# An antibody Fv against an I42 family protease inhibitor

The target was an I42 family protease inhibitor protein from Anaerolineae, possibly a single domain of it: MKRTGLLFCLLLALAAVGCQSKAGQTILTEENNGQTITVAAGSEIVIKLEGNITTGYSWSVQDLDAQYLQQQGEEEYKSESDLIGAGGVSTFTFKAMQSGQTTLKMIYSRPFEKNTPPEKVFEISVDIQ

The starting binder was an antibody Fv: VH: QVQLQESGPGLVAPSQSLSITCTVSGFSLTSNLVNWVRQPPGKGLEWLGMILGENLKPYNSALKSRLSISKDNSKSQVFLKMNSLHTDDTARYYCAREEYLGLRYWGQGTTVTVSS VL: DIVLTQSPASLSASVGETVTITCRASGNVENVLAWYQQKQGKSPQLLVYYASYLADGVPSRFSGSGSGTQYSLKINSLQPDDFGSYYCQHLLNGAGTFGGGTKLEIK

Folding the sequences together gives this model.
Amino acid sequence: MKRTGLLFCLLLALAAVGCQSKAGQTILTEENNGQTITVAAGSEIVIKLEGNITTGYSWSVQDLDAQYLQQQGEEEYKSESDLIGAGGVSTFTFKAMQSGQTTLKMIYSRPFEKNTPPEKVFEISVDIQ
Amino acid sequence: QVQLQESGPGLVAPSQSLSITCTVSGFSLTSNLVNWVRQPPGKGLEWLGMILGENLKPYNSALKSRLSISKDNSKSQVFLKMNSLHTDDTARYYCAREEYLGLRYWGQGTTVTVSS
Amino acid sequence: DIVLTQSPASLSASVGETVTITCRASGNVENVLAWYQQKQGKSPQLLVYYASYLADGVPSRFSGSGSGTQYSLKINSLQPDDFGSYYCQHLLNGAGTFGGGTKLEIK
């Protein structure tokens, strides 16, 4: 089961299925942008996105459909190093609530710059079984 | 409501250490920036440093050897420690939350007097 | 380290006048510059962030401008409540320093 799950993750890297670190949790990064992700109802989706909040940029969730996905806890940010100006990783956790299909869109922007397109976009389709 | 409140020792002897606690509410320390600033009596504002995450703690370069900033996310507390105090370290000490590249929310500050 | 030179250090002005305070940086701060007002005995209050954005609740007679190494805070039609101290601060790359301050006094 453990070897099969790990092998499945590696073999499906091109098949828009996220890698799972343990049962009931799917971990995604920017490499999954634009993919369709299949998860079980009741499971968690953990999204790890690179950024640097000392620049005034932050990741934010857009258009979340709470019938299908609910954010768990608050964003967590961890710096990659102790060097001044170093980047980091923002971690968001979502719970898949019920069977169905939805999208999850996140943008990386400075919220006070209203007329500027987002610096980055992360968008996935989520198929909840 | 965002709130910050400093709590410190009031009076400290020279050569000893200063410890100040900033207790926050209305926001989480897991993804928010907290800065420390001091103001000696009758003088301007002096940035001391900030904390972001466990490892990123930029300090005022002139004071770096004497400063340590830490936090406890579960207690909603940020800590400032300063060693080897001088009378010139007498000041009002503030913590402030950074938002949109400015220090938007400030505590009331706590006065620390360094005197024998 | 970027040094901020704020001028003038003190300024006397009358109610109704327009004043400008300047902040010069020793290096490019990329518009990551804020302005604060501090009244005697009070905590500082944010006026302007990212060089020119007005903080919520700040009257429109305040404005910030500038780029690169040269920044200004302008106060139109001074009111009695505007007298106090003003500070600029850069926050580039998560590190910050303050200017030396400007004391604005009623003439």

The site spanned the target's helical I53–T55, the E76–S79 strand, and loops bearing E74, E75, I84, G85 and R110–E113. The heavy chain met the strand, and both chains flanked target F112. Numbering runs sequentially along each chain. All structures and outcomes came from computation, not from an assay.

## 1. Positions 31, 93 and 94

Heavy-chain S31T with light-chain N93V/G94Y was predicted to bind far more weakly than the starting design. Both light-chain replacements touched target I84, but heavy-chain residues 30 and 31 lost their hydrogen bonds to the backbone of target E75, and T30 also lost its backbone pairing with target Y77. That broken network was the likely cost, though no single swap could be blamed.

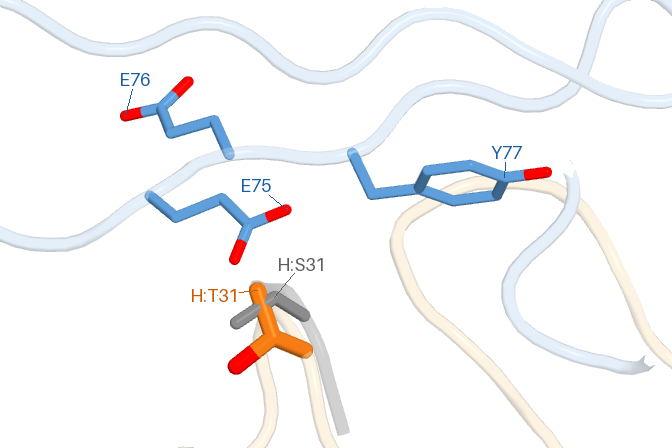
Heavy-chain S31T beside target E75, E76 and Y77, with the old side chain gray, the new one orange and the target blue. The close-ups each come from a single predicted structure, whose polar contacts are dashed; a bond that most other predictions lack is treated as absent in the text.

## 2. Position 101

The predicted effect of heavy-chain L101E on affinity was severely detrimental. This CDR-H3 leucine had nestled against target T55, G56 and F112, and the variant could not be placed reliably. Burying a carboxylate against that largely nonpolar surface was presumably too costly.

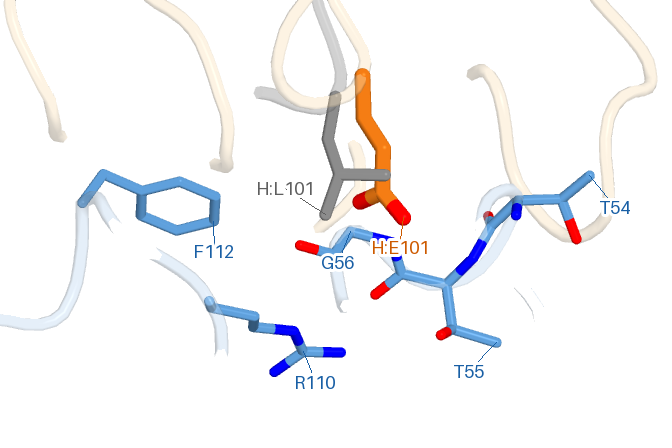
Heavy-chain L101E with target T55, G56 and F112.

## 3. Positions 33, 56 and 49

Once heavy-chain L33V/L56V and light-chain Y49V were introduced, the Fv became a much weaker binder in the model. The original residues had touched target I53, S79/D82 and F112, respectively. Shorter valines may have fallen short of these surfaces, but the complex was too uncertain to tell.

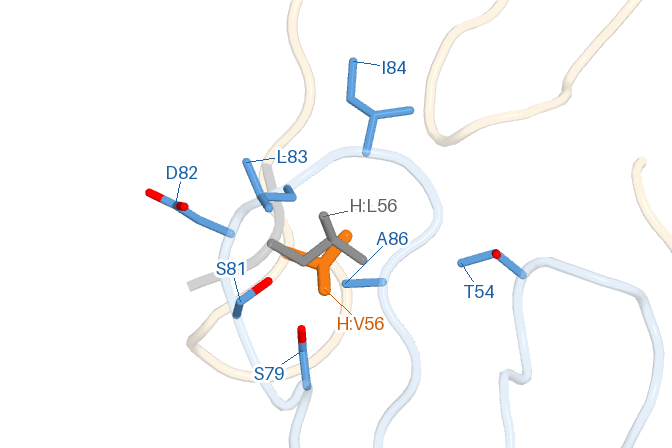
Heavy-chain L56V, laid onto the earlier design's pose, near target S79, D82 and I84.

## 4. Position 58

With heavy-chain P58N, predicted binding improved greatly, and this design became the current lead. Asparagine touched target I84 just as proline had. Elsewhere in the heavy chain, E54 gained target K78, L56 traded D82 for I84, and L33 slipped from I53. Removing proline's rigid ring may have let CDR-H2 settle better.

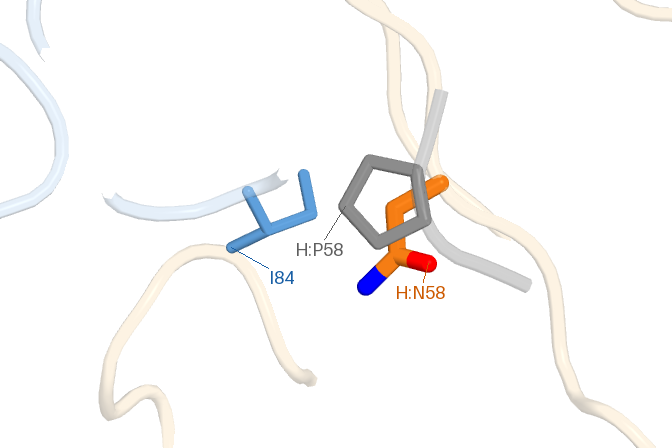
Heavy-chain P58N beside target I84.

## 5. Positions 30, 54 and 91

Heavy-chain T30G/E54F with light-chain L91D amounted to a predicted setback. Both heavy-chain positions kept their backbone bonds to target Y77, but glycine gave up threonine's hold on E75 and E76. Phenylalanine still touched target K78, without glutamate's complementary charge, and light-chain D91 had no lasting partner. Any of these could have contributed.

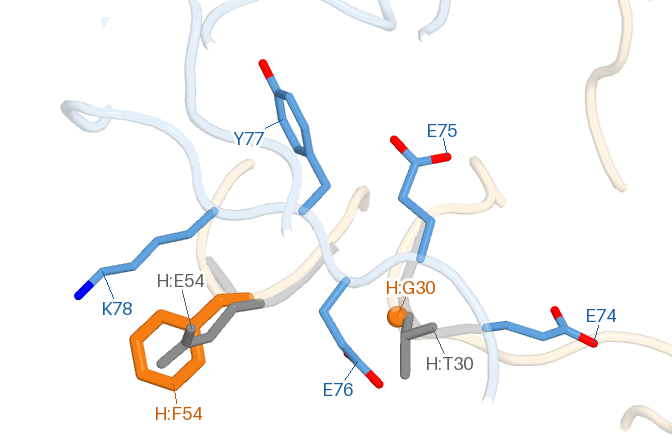
Heavy-chain T30G/E54F along target E75 to K78.

## 6. Position 28

Heavy-chain S28G raised the computed affinity and joined P58N in the current lead. Serine had merely rested against target E74, whereas glycine hydrogen-bonded to it through the backbone. Shedding the side chain probably eased that approach.

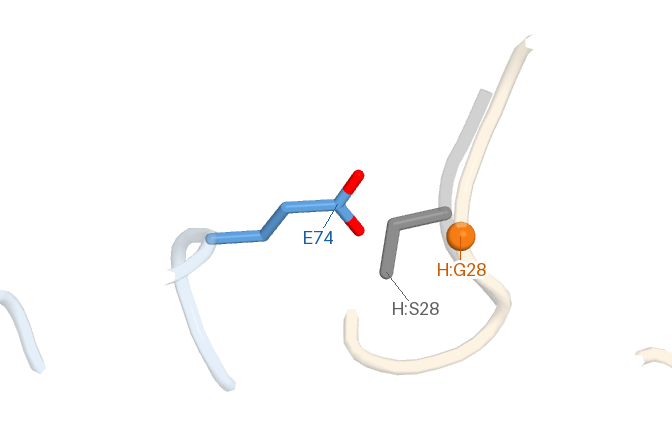
Heavy-chain S28G beside target E74.

## 7. Position 28

The heavy-chain G28I variant was expected to bind much more weakly than the current lead. The backbone bond to target E74 gave way to simple contact, and heavy-chain E54 came close to the like-charged target E76. The predicted order of glycine, serine, then isoleucine suggested that bulk was unwelcome here.

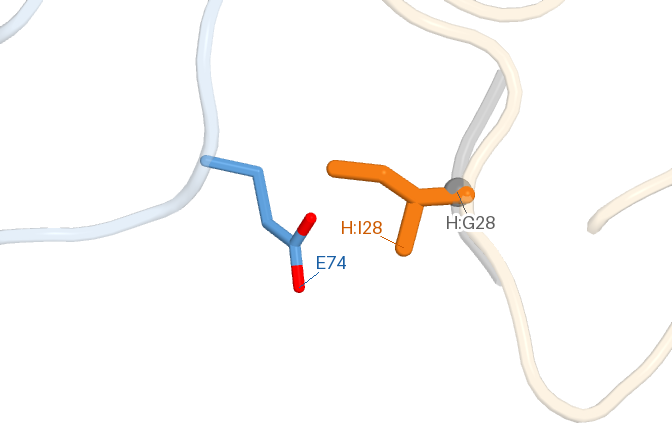
Heavy-chain G28I beside target E74.

## 8. Position 33

Heavy-chain L33W had a strongly detrimental effect on modelled affinity. Leucine had only grazed target I53, and tryptophan pressed against both I53 and T54. However, the Fv shifted and heavy-chain E54 lost target K78, suggesting that the rigid indole did not fit.

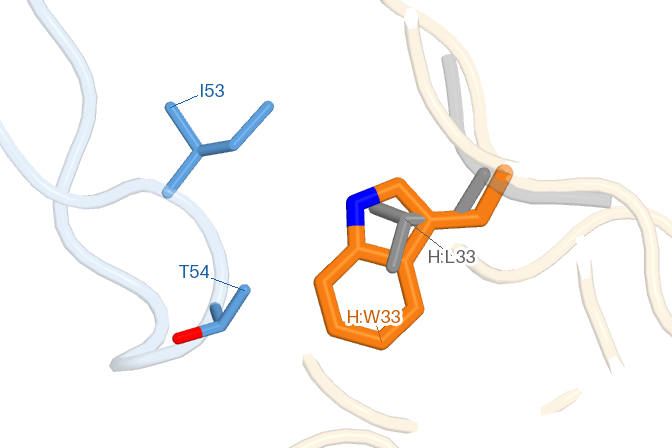
Heavy-chain L33W with target I53 and T54.

## 9. Position 93

Once light-chain N93S was introduced, the Fv was predicted to bind neither more tightly nor more weakly, and the current lead stood. Both small polar residues only brushed target I84, so little seemed to be at stake.

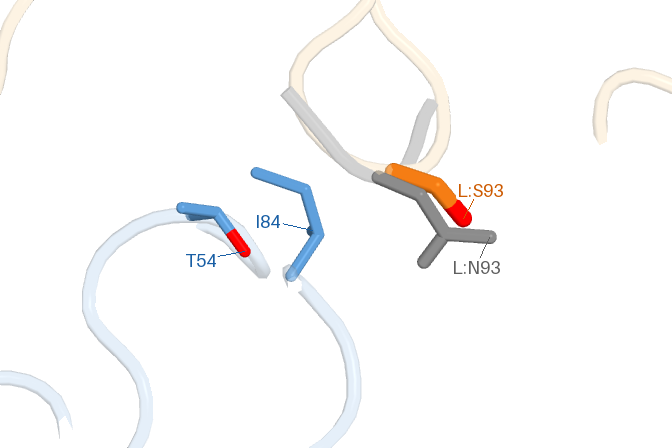
Light-chain N93S near target T54 and I84.

## 10. Position 53

With light-chain Y53G, predicted binding suffered. The tyrosine in CDR-L2 had lain against target F112, and glycine offered nothing in its place. The lost aromatic contact was the likely cause.

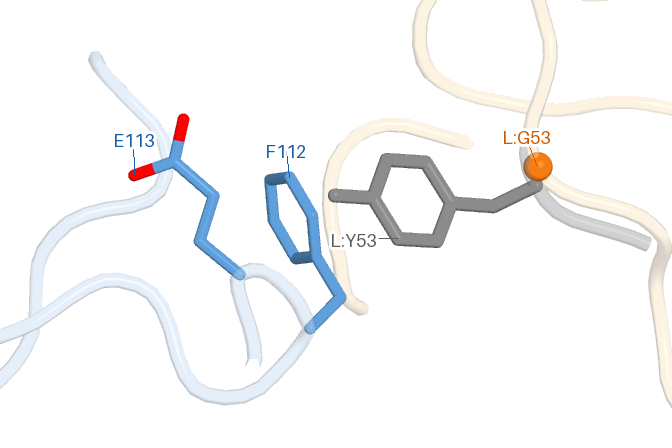
Light-chain Y53G near target F112 and E113.

## 11. Position 50

Light-chain Y50F was a neutral change in the model and was not kept. Phenylalanine lost the hydrogen bond to target R110 but still lay against R110 and F112, implying that the hydroxyl added little.

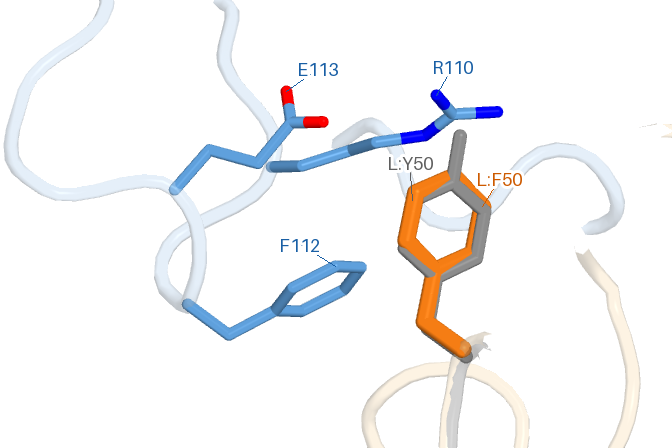
Light-chain Y50F with target R110, F112 and E113.

## 12. Position 29

Heavy-chain L29N left the computed affinity far below that of the current lead. Leucine had scarcely reached target E74, and asparagine made no persistent contact. Yet neighboring T30 lost its hold on target E75, E76 and Y77. The leucine probably supported CDR-H1 from within, a role ill suited to a polar amide.

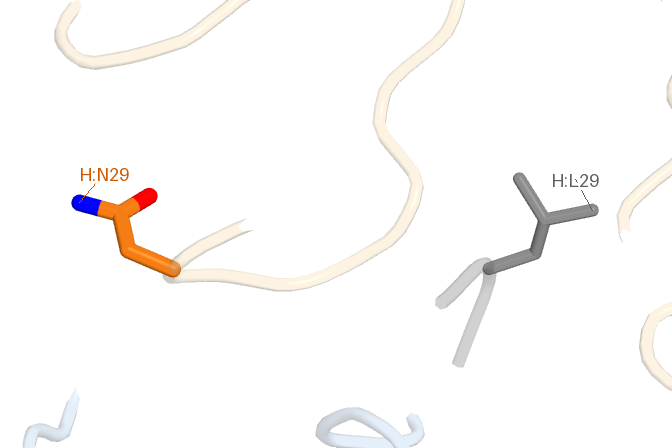
Heavy-chain L29N, with the old binder laid onto the new pose and no target residue close enough to draw.

## 13. Positions 53, 55 and 56

The heavy-chain G53S/N55W/L56I variant was expected to bind far more weakly. In the current lead, G53 skimmed target Y77, N55 hydrogen-bonded to the backbone of target S79, and L56 lay along S79, I84 and, once more, D82. No dependable complex emerged for the variant. Crowding of CDR-H2 or loss of the asparagine's bond were plausible but untested explanations.

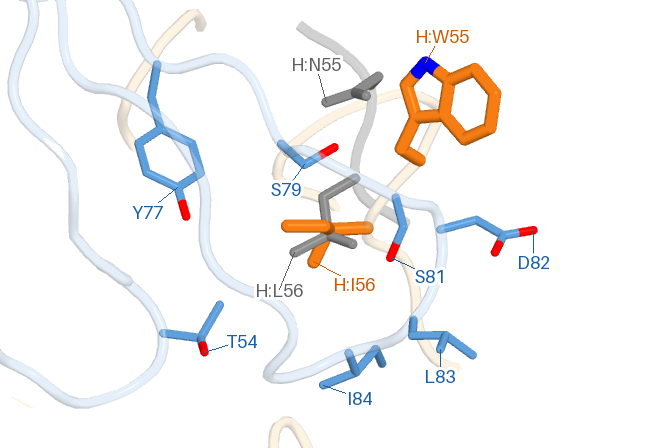
Heavy-chain N55W/L56I near target Y77, S79, D82 and I84.

## 14. Position 91

No effect on affinity was predicted for light-chain L91Y, and it was not kept. Neither residue engaged the target consistently. Elsewhere in the light chain, Y50 gained a hydrogen bond to target E113 but lay less closely against R110, L92 met T55, and N93 formed a backbone bond with T54. These adjustments apparently brought no net gain.

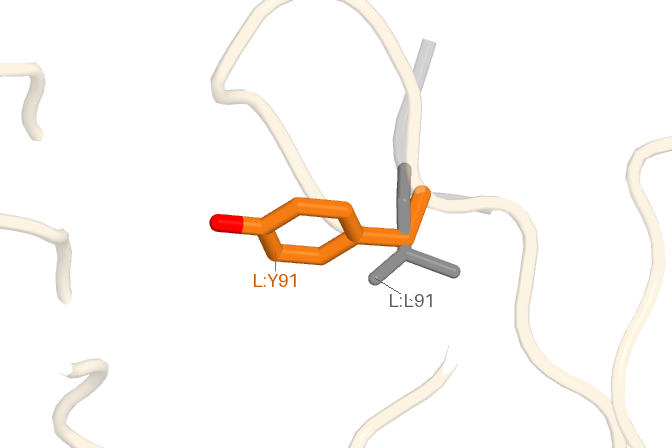
Light-chain L91Y, with no target residue close enough to draw.

## 15. Positions 33, 56 and 29

Once heavy-chain L33M/L56Y and light-chain V29I were introduced, the Fv became a tighter binder in the model, and all three swaps were kept. Flexible methionine settled against target I53. Tyrosine retained S79 and I84, exchanged D82 for T54, and hydrogen-bonded to the backbone of G85. Heavy-chain T30 also gained a hydrogen bond to target E74, while light-chain residue 29 stayed clear of the interface. The added contacts could explain the gain, but no swap was tested alone.

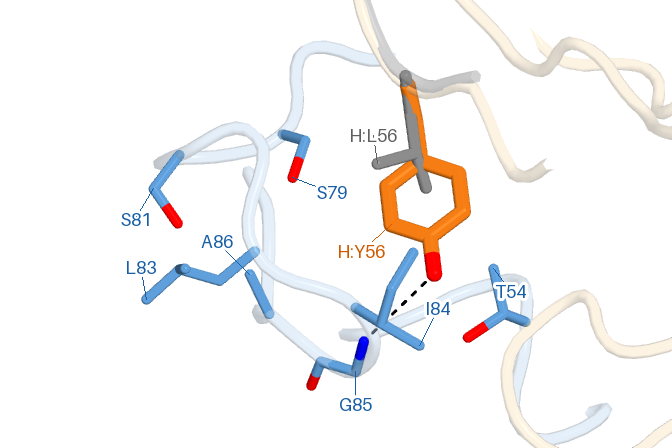
Heavy-chain L56Y with target T54, S79, I84 and G85.

## What the target wanted

The best design combined heavy-chain S28G/L33M/L56Y/P58N with light-chain V29I. Its modelled interface was confident, and it was predicted to bind far better than the start.

Its sequence was: VH: QVQLQESGPGLVAPSQSLSITCTVSGFGLTSNMVNWVRQPPGKGLEWLGMILGENYKNYNSALKSRLSISKDNSKSQVFLKMNSLHTDDTARYYCAREEYLGLRYWGQGTTVTVSS VL: DIVLTQSPASLSASVGETVTITCRASGNIENVLAWYQQKQGKSPQLLVYYASYLADGVPSRFSGSGSGTQYSLKINSLQPDDFGSYYCQHLLNGAGTFGGGTKLEIK

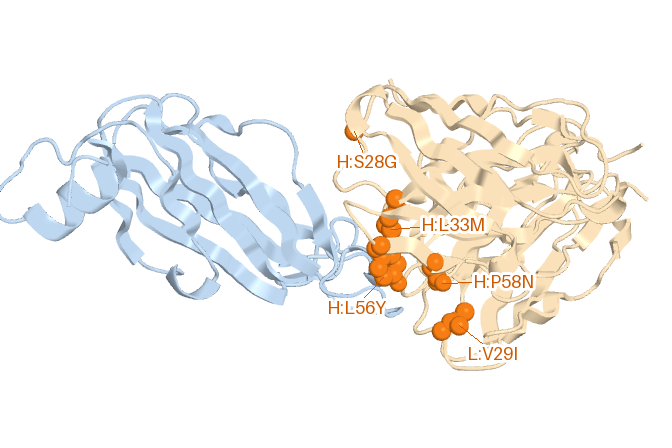
The final complex, with the target pale blue, the binder pale orange and the side chains changed from the start as orange spheres.

Along target E74–S79, the predictions favored a hydrogen-bonding edge on the heavy chain: glycine at 28, a hydrophobic leucine at 29, and small hydroxyl side chains at T30 and S31. Heavy-chain E54 added a salt bridge to target K78, and N55 bonded to the backbone of S79.

Around target I53 and I84, they favored asparagine over proline at heavy-chain 58 and, as part of a set, methionine at 33 and tyrosine at 56, with L52 retained. Target F112 suited a nonpolar surround of heavy-chain Y100 and L101 and light-chain aromatics at 49, 50 and 53. Light-chain 91 and 93 each tolerated a swap.

The predictions disfavored isoleucine at heavy-chain 28, asparagine at 29, tryptophan at 33 and a negative charge at 101, as well as removing the ring at light-chain 53. Every design that broke the backbone pairing between heavy-chain T30 and target Y77 was predicted to bind far more weakly.